Interviewer: The target is a YdhG-like domain-containing protein: MQRIEAKNIDEYLAAFNEPVKTHLIRLRETIRKAAPKAEEKMSYAIPTFFLGGKNLVHFAAFAKHIGFYPTPSAIAAFAKDLKAYPTSKGAVQFPLDKPLPLTLISKMVKYRVKENTALAARKKKKQS

The starting nanobody, numbered sequentially like the target, is: EVQLVESGGGLVQAGGSLRLSCVASGINLEDSLNAWYRQPPGNERDWVATILGSRIAYADSVKGRFTVSRDNAKNTLYLQMNSLEPEDTATYYCWDLSEEIWGQGTLVTVSS

Folding the sequences together gives this model.
């Protein structure tokens, strides 16, 4: 078992060789662009984006795929577009031997941004 | 249906060892992110360790004492706990990020 002790996404990415590193960099950049107000952090010891007081999305590299964790609501909302990929309730697997579907990933991230922003607005309204 | 079932909890003397198991069905643990958590009596669940593929991370409080491993053929996750202290007393839970599901938990009691 290889231990992972990355404290931030930069350190996480530094632990990978090509071509995995390039996939991870492109994924990170796609998420940043789709969620410019999200903050980067580590949760579950994996790259995480945080927005509106909640986790937004996670991602991680496996031996033969990248795991993308946009939460169950996004998996359900994009189920038709995700038919080509292995999915679970809260995750989708993108094979490393194919290009990442960056346009689809961007759409899923933007969907999550809307959810987190709407929830944050509801919380603010209740407090006022 | 996805299920995680923990076992192996019990009463153990301080300084002792115990091995927990988490048997998964409905998912392949090799392709998942799994974590061990623990909930001390009257407290919140605390992260213990994460396993993802061949990679693993530990909370500082358990480094050097606890070891996570996986048996892919049995689709089972293990937590080997050595040098147990009374502060390790908790219900231990297996977690899967992909399905966002917990097991039922297994109680570990460490007596002084």
């Amino acid at each position: 078992m290889q231990r992972i002790e990355a404290k931030n996404i930069d350190e996480y990415l530094a632990a990978f060789n090509e071509p995995v590193k390039t996939h991870l960099i492109r994924l990170r950049e796609t998420i940043r662009k789709a969620a410019p107000k999200a903050e980067e952090k580590m949760s579950y010891a994996i790259p995480t984006f945080f927005l509106g007081g909640k986790n937004l999305v996670h991602f991680a590299a496996f031996a033969k795929h990248i795991g993308f964790y946009p939460t169950p609501s996004a998996i359900a909302a994009f189920a038709k577009d995700l038919k080509a990929y292995p999915t679970s309730k809260g995750a989708v697997q993108f094979p490393l031997d194919k290009p990442l579907p960056l346009t689809l990933i961007s759409k899923m991230v933007k969907y999550r941004v809307k959810e987190n922003t709407a929830l944050a607005a509801r919380k603010k309204k209740k407090q006022s | 249906e996805v299920q995680l079932v923990e076992s192996g909890g019990g009463l153990v003397q301080a300084g002792g060892s115990l091995r927990l198991s988490c048997v998964a069905s409905g998912i392949n643990l090799e392709d998942s992110l799994n974590a061990w958590y623990r909930q001390p009596p009257g407290n919140e669940r605390d992260w213990v360790a994460t396993i993802l593929g061949s990679r693993i991370a530990y909370a500082d409080s358990v480094k050097g004492r606890f070891t996570v491993s996986r048996d892919n053929a049995k689709n089972t996750l293990y937590l080997q706990m050595n040098s147990l202290e009374p502060e390790d007393t908790a219900t231990y839970y297996c977690w899967d990020l992909s399905e966002e599901i917990w097991g039922q938990g297994t109680l570990v009691t460490v007596s002084s």

Designer: All the structures and binding effects here come from computation rather than measurement.

Interviewer: The first trial is L97I in the binder's CDR3, where leucine rests against target Tyr44 and Tyr69. What does it do to predicted affinity?

Designer: Reduces it, so the starting design remains the baseline. Isoleucine touches the same tyrosines, but its branch near the backbone may fit them less comfortably.

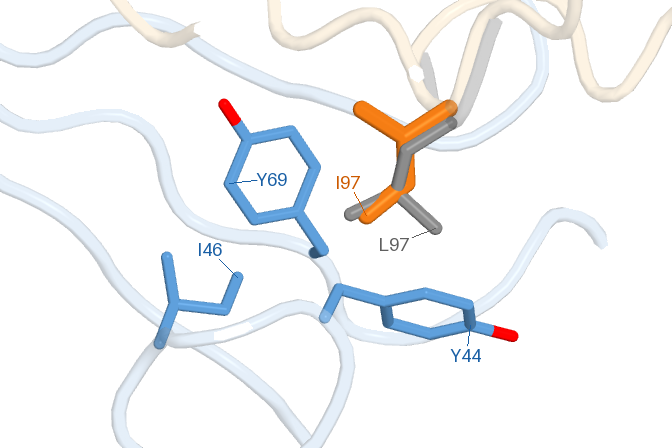
L97I beside target Tyr44, Ile46 and Tyr69, with the old side chain gray, the new one orange and target residues blue. Throughout, dashed lines are the polar contacts of just the one model drawn; the discussion ignores those that don't recur across predictions.

Interviewer: R55P+I56V+Y58W changes CDR2. Arg55 lies against target Ile4 and Phe16, Ile56 pairs its backbone with Gln2 and Ile4, and Tyr58 meets Arg3. Does this cost any binding?

Designer: Yes, predicted binding falls. Pro55 and Val56 only graze target Arg3, Trp58 meets Gln2, and binder Lys63 loses its salt bridge to Glu5. Proline may disrupt the backbone pairing, though no replacement is isolated.

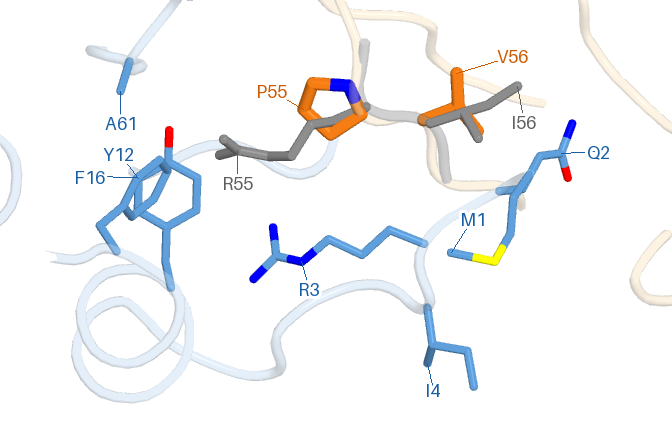
R55P and I56V near target Gln2, Arg3, Ile4 and Phe16.

Interviewer: In CDR1, Ser32 brushes target Phe62, while Ser98 in CDR3 hydrogen-bonds through its backbone to Ser88 and Gly90. Where does S32R+S98L land relative to the baseline?

Designer: Far below it, with no reliable binding pose predicted. Either larger side chain might crowd the interface.

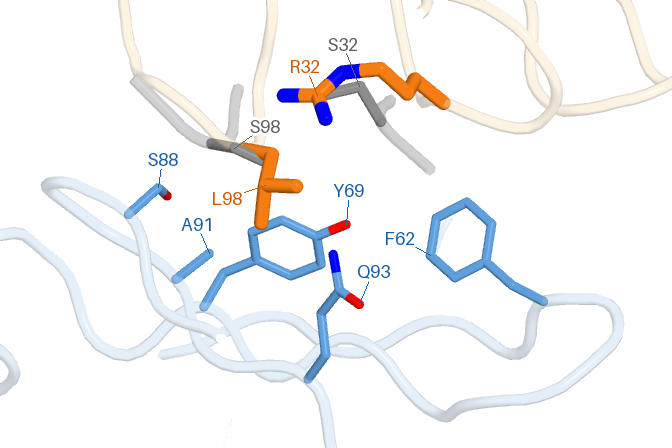
S32R and S98L with target Phe62, Ser88 and Ala91.

Interviewer: Leu52 in CDR2 sits against target Phe62. What does L52V do to affinity?

Designer: Raises it in the prediction, making this the baseline. Valine keeps that contact, so the gain may come from a shorter hydrophobic side chain fitting more easily.

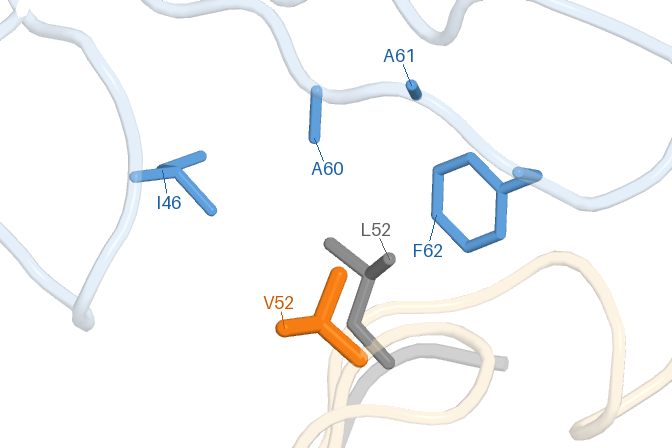
L52V beside target Ile46 and Phe62.

Interviewer: Ser32 still brushes target Phe62, and Ile56 now only skims Gln2, Arg3 and Ile4. Does S32V+I56D cost anything?

Designer: No, predicted binding holds about level, and the baseline stays. Val32 grazes target Phe62, Asp56 grazes Met1 and Arg3, and binder Asp31 gains a backbone hydrogen bond to His65. Such light contacts may leave little at stake.

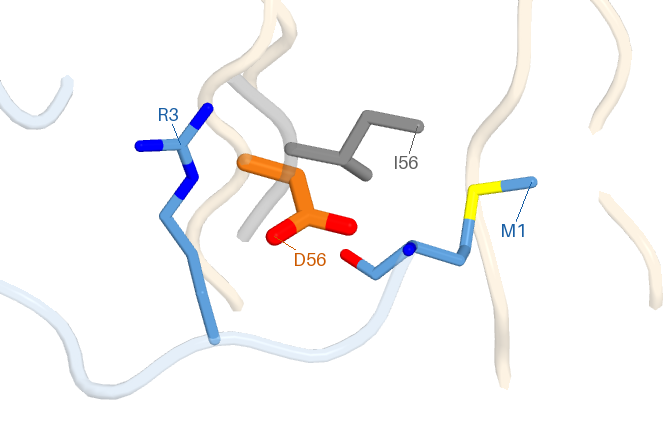
I56D near target Met1 and Arg3.

Interviewer: Ser54 lightly touches target Met1 and Gln2, and Leu97 meets Tyr44 and Tyr69. Where does S54T+L97Y land?

Designer: Below the baseline, as modelled. Thr54 just reaches target Arg3. Tyr97 hydrogen-bonds to His58 and keeps Tyr69 but leaves Tyr44, while binder Ser98 loses its bond to Ser88. The ring may be displacing CDR3.

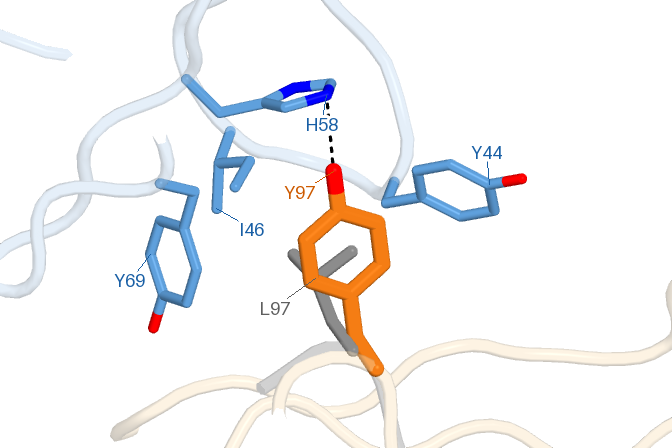
L97Y among target Tyr44, Ile46, His58 and Tyr69.

Interviewer: A57W+L97F replaces that same leucine and Ala57, which skims target Glu5 and Ala45. What happens to affinity?

Designer: It is predicted to drop. Trp57 presses against both neighbors, and Phe97 adds target Ile46 and His58 to the tyrosines. The broader contact doesn't explain the loss, though either rigid ring could introduce strain.

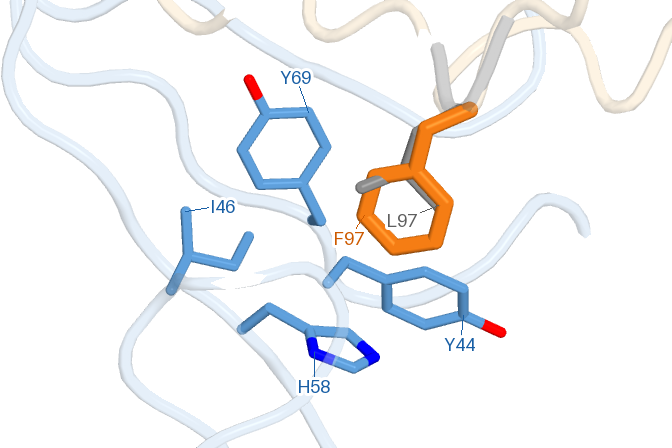
L97F among target Tyr44, Ile46, His58 and Tyr69.

Interviewer: L97M+S98A changes the leucine between the target tyrosines and the serine bonded to Ser88 and Gly90. Is there a cost?

Designer: No, it gains predicted binding and becomes the baseline. Met97 reaches target Tyr44, Ile46, His58 and Tyr69, and Ala98 keeps both backbone bonds, although binder Glu99 lets go of Lys89. Flexible methionine may suit this patch, but alanine could also contribute.

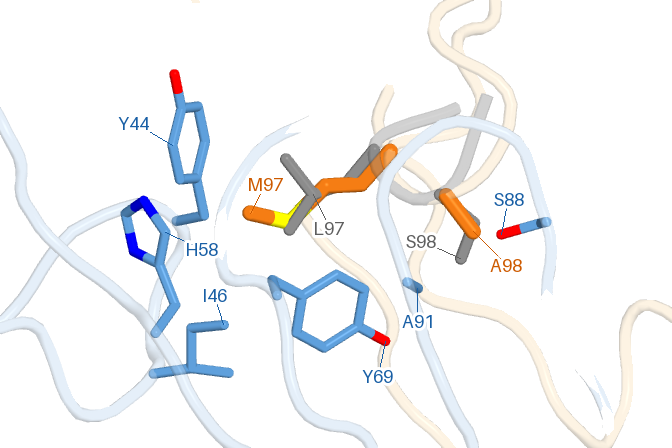
L97M and S98A with target Tyr44, His58, Tyr69 and Ser88.

Interviewer: Leu33 in CDR1 lies against target Tyr44 and Ile46, and Gly53 in CDR2 grazes Phe62. Where does L33Y+G53R land?

Designer: Far below the baseline in the prediction. Tyr33 bonds to the backbone of target Tyr44 and touches Ile46 and Tyr69, while Arg53 engages Phe62 and Ala63. However, CDR2 loses contacts with Met1, Gln2 and Ala45, so added bulk may shift the binder.

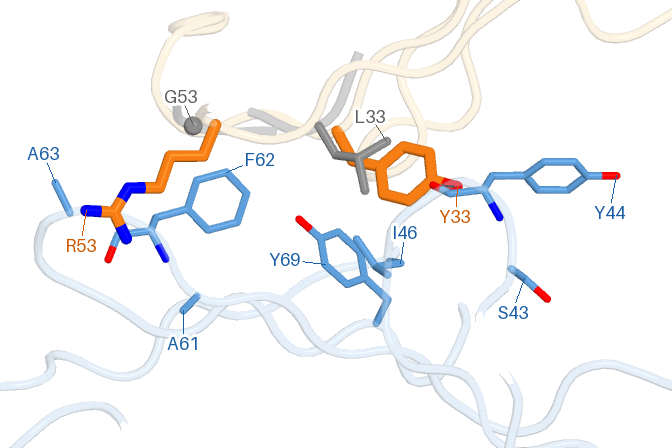
L33Y and G53R with target Tyr44, Ile46, Phe62 and Ala63.

Interviewer: Thr50 touches target Tyr44 and Ala45, and Trp95 also rests on Tyr44. What does T50S+W95Y do to affinity?

Designer: Lowers it, by the prediction. Ser50 keeps only Tyr44, Tyr95 finds no lasting partner, and CDR2 trades contacts with target Met1, Gln2 and Ile4 for Glu5 and Ala45. Smaller side chains probably enclose Tyr44 less well.

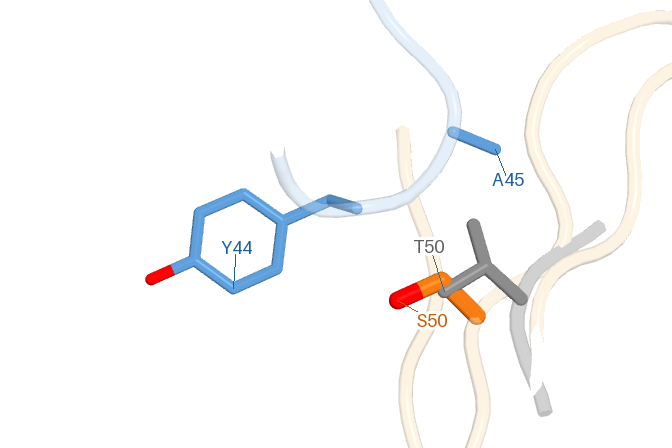
T50S beside target Tyr44 and Ala45.

Interviewer: Asp31 leans on target His65, Ser32 brushes Phe62, and Tyr58 meets Arg3. Does D31G+S32D+Y58L cost binding?

Designer: Yes, some predicted binding is lost. Gly31 bonds through its backbone to target His65 and Asp32 bonds to Tyr69, while Leu58 only grazes Arg3. The new bonds may not repay the lost packing.

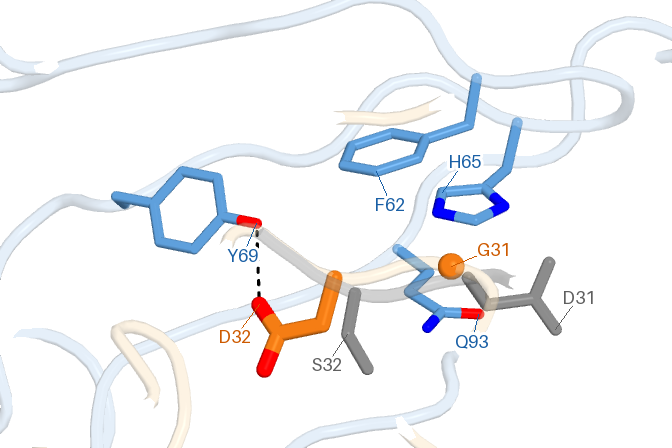
D31G and S32D near target Phe62, His65 and Tyr69.

Interviewer: Where does Y58H land, changing only that tyrosine against target Arg3?

Designer: About on par in the prediction, so the baseline stays. The histidine makes no lasting contact, but binder Ile56 takes up Arg3. The tyrosine's contact seems dispensable.

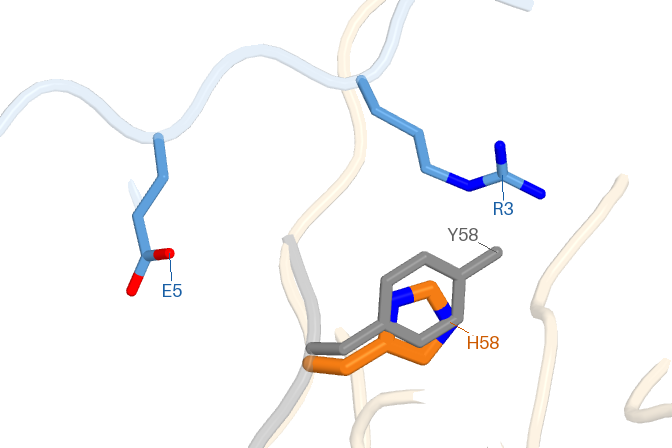
Y58H near target Arg3 and Glu5.

Interviewer: D31G+Y58K again replaces the residues touching target His65 and Arg3. What does it do to affinity?

Designer: Reduces it, as computed. Gly31 bonds through its backbone to target Gln93, Lys58 skims Gln2 and Glu5, and CDR2 loses contacts with Met1, Gln2 and Ile4. Both Gly31 variants decline, which suggests Asp31 matters without isolating it.

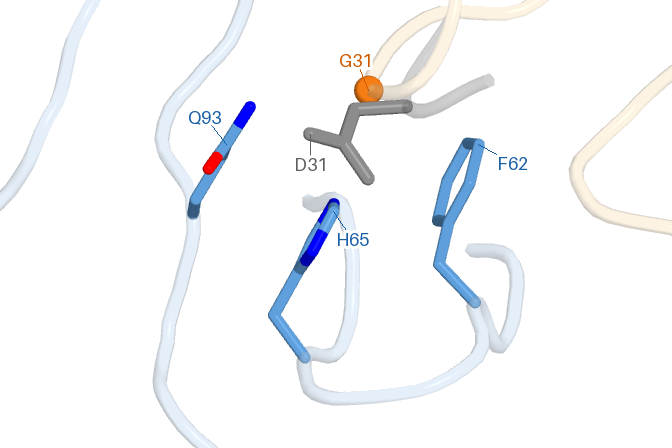
D31G near target Phe62, His65 and Gln93.

Interviewer: Ser32 is near target Phe62, Arg55 covers Ile4 and Phe16, and Ala98 bonds to Ser88 and Gly90. Is there a cost to S32I+R55M+A98I?

Designer: Yes, a large predicted loss, with no dependable pose. Both variants with a bulky residue at binder position 98 behave this way, hinting at limited room, though each has other replacements.

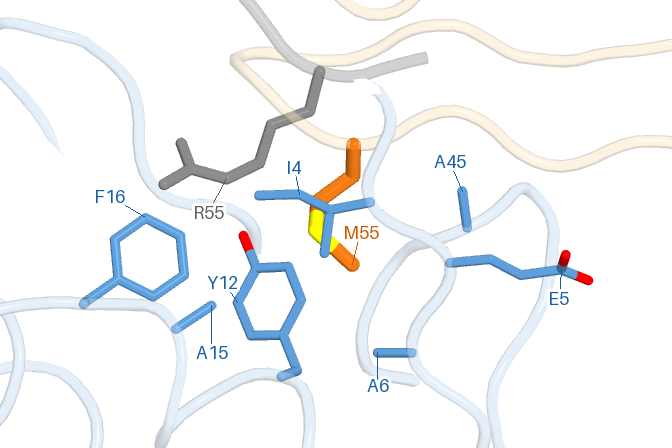
R55M near target Ile4, Tyr12, Ala15 and Phe16.

Interviewer: S32H+R55F changes the same serine by target Phe62 and arginine on Ile4 and Phe16. Where does it land?

Designer: Above the baseline in the prediction, so it takes over. His32 only brushes target Phe62 and Gln93, whereas Phe55 spreads across Arg3, Glu5, Tyr12, Ala15 and Phe16. CDR2's backbone pairing moves from Gln2 to Arg3. A ring plausibly suits this partly aromatic patch, though the credit is shared.

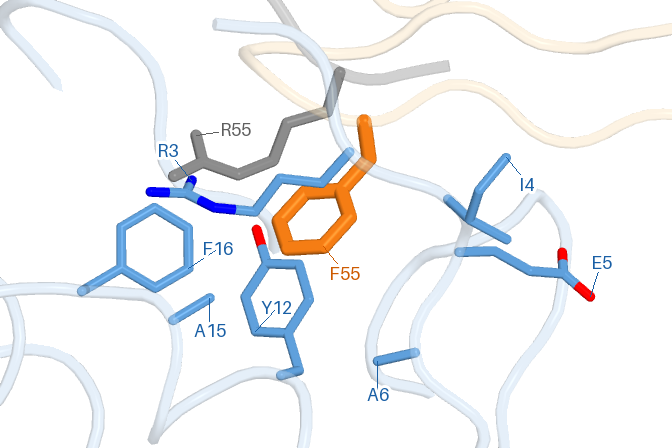
R55F among target Arg3, Glu5, Tyr12, Ala15 and Phe16.

Interviewer: Asn34 has no stable target contact, Gly53 skims target Ala61 and Phe62, and Ser54 pairs its backbone with Arg3. What does N34V+G53R+S54R do to affinity?

Designer: Raises it, as modelled, giving a new baseline. Val34 stays out of contact, and Arg53 lies against target Phe62 and Ala63. Arg54 touches Met1 and Ile4 and bonds to the backbones of Ile4 and Ala15. Framework Tyr37 and Trp47 also engage target Tyr44. Arginine's reach may help, and the earlier loss with G53R probably reflects Tyr33 or the different background.

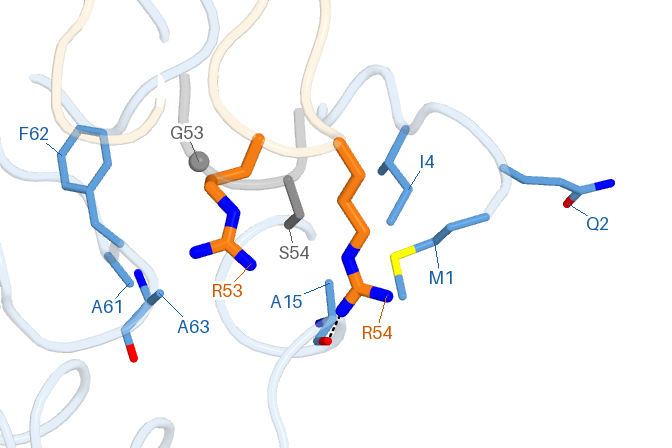
G53R and S54R with target Met1, Ile4, Ala15, Phe62 and Ala63.

Interviewer: Ile51 rests on target Arg3, and Glu99 grazes Ser88 and Lys89. Does I51E+E99N cost anything?

Designer: No, predicted binding is about unchanged, and the baseline stays. Glu51 forms a salt bridge with target Arg3, while Asn99 remains peripheral. The charge pair may merely offset the lost hydrophobic contact.

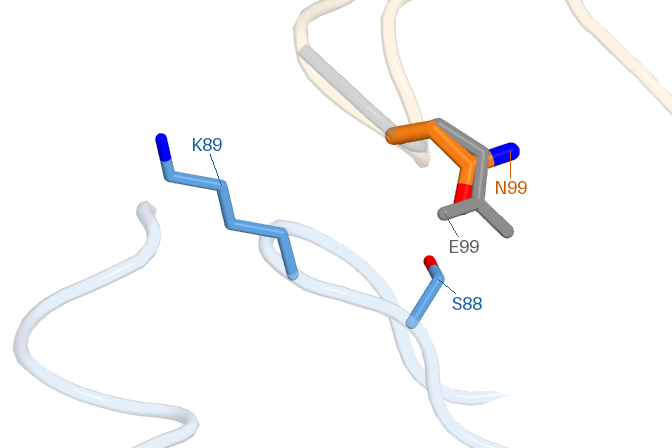
E99N near target Ser88 and Lys89.

Interviewer: Which design is best overall?

Designer: The one carrying S32H+N34V+L52V+G53R+S54R+R55F+L97M+S98A. It has a confidently modelled interface and is predicted to bind far better than the start.

Its sequence is: EVQLVESGGGLVQAGGSLRLSCVASGINLEDHLVAWYRQPPGNERDWVATIVRRFIAYADSVKGRFTVSRDNAKNTLYLQMNSLEPEDTATYYCWDMAEEIWGQGTLVTVSS

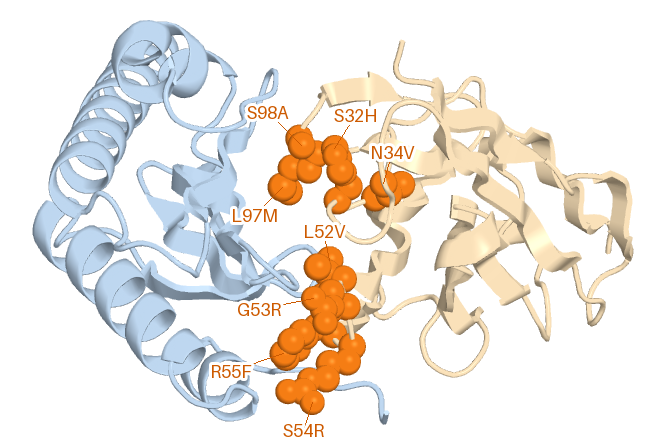
The final complex, with the target pale blue, the binder pale orange and side chains that differ from the start as orange spheres.

Interviewer: What does this target want from a binder?

Designer: The predictions favor enclosing target Tyr44 with binder Leu33, Tyr37, Trp47, Thr50 and Trp95, plus a flexible Met97 that also reaches His58 and Tyr69. A small residue at binder position 98 accompanies backbone bonds to target residues 88 to 90.

In CDR2, they favor compact Val52 against target Phe62, aromatic Phe55 against Tyr12 and Phe16, and long arginines at 53 and 54, with backbone pairing to target Ile4. Binder positions 32, 51, 58 and 99 tolerate some variation.

They disfavor isoleucine at 97 and, less certainly because these come in combinations, rings at 33 or 97, bulk at 98, proline at 55, glycine at 31 and shrinking the residues around Tyr44. Extra contacts alone do not ensure better predicted binding.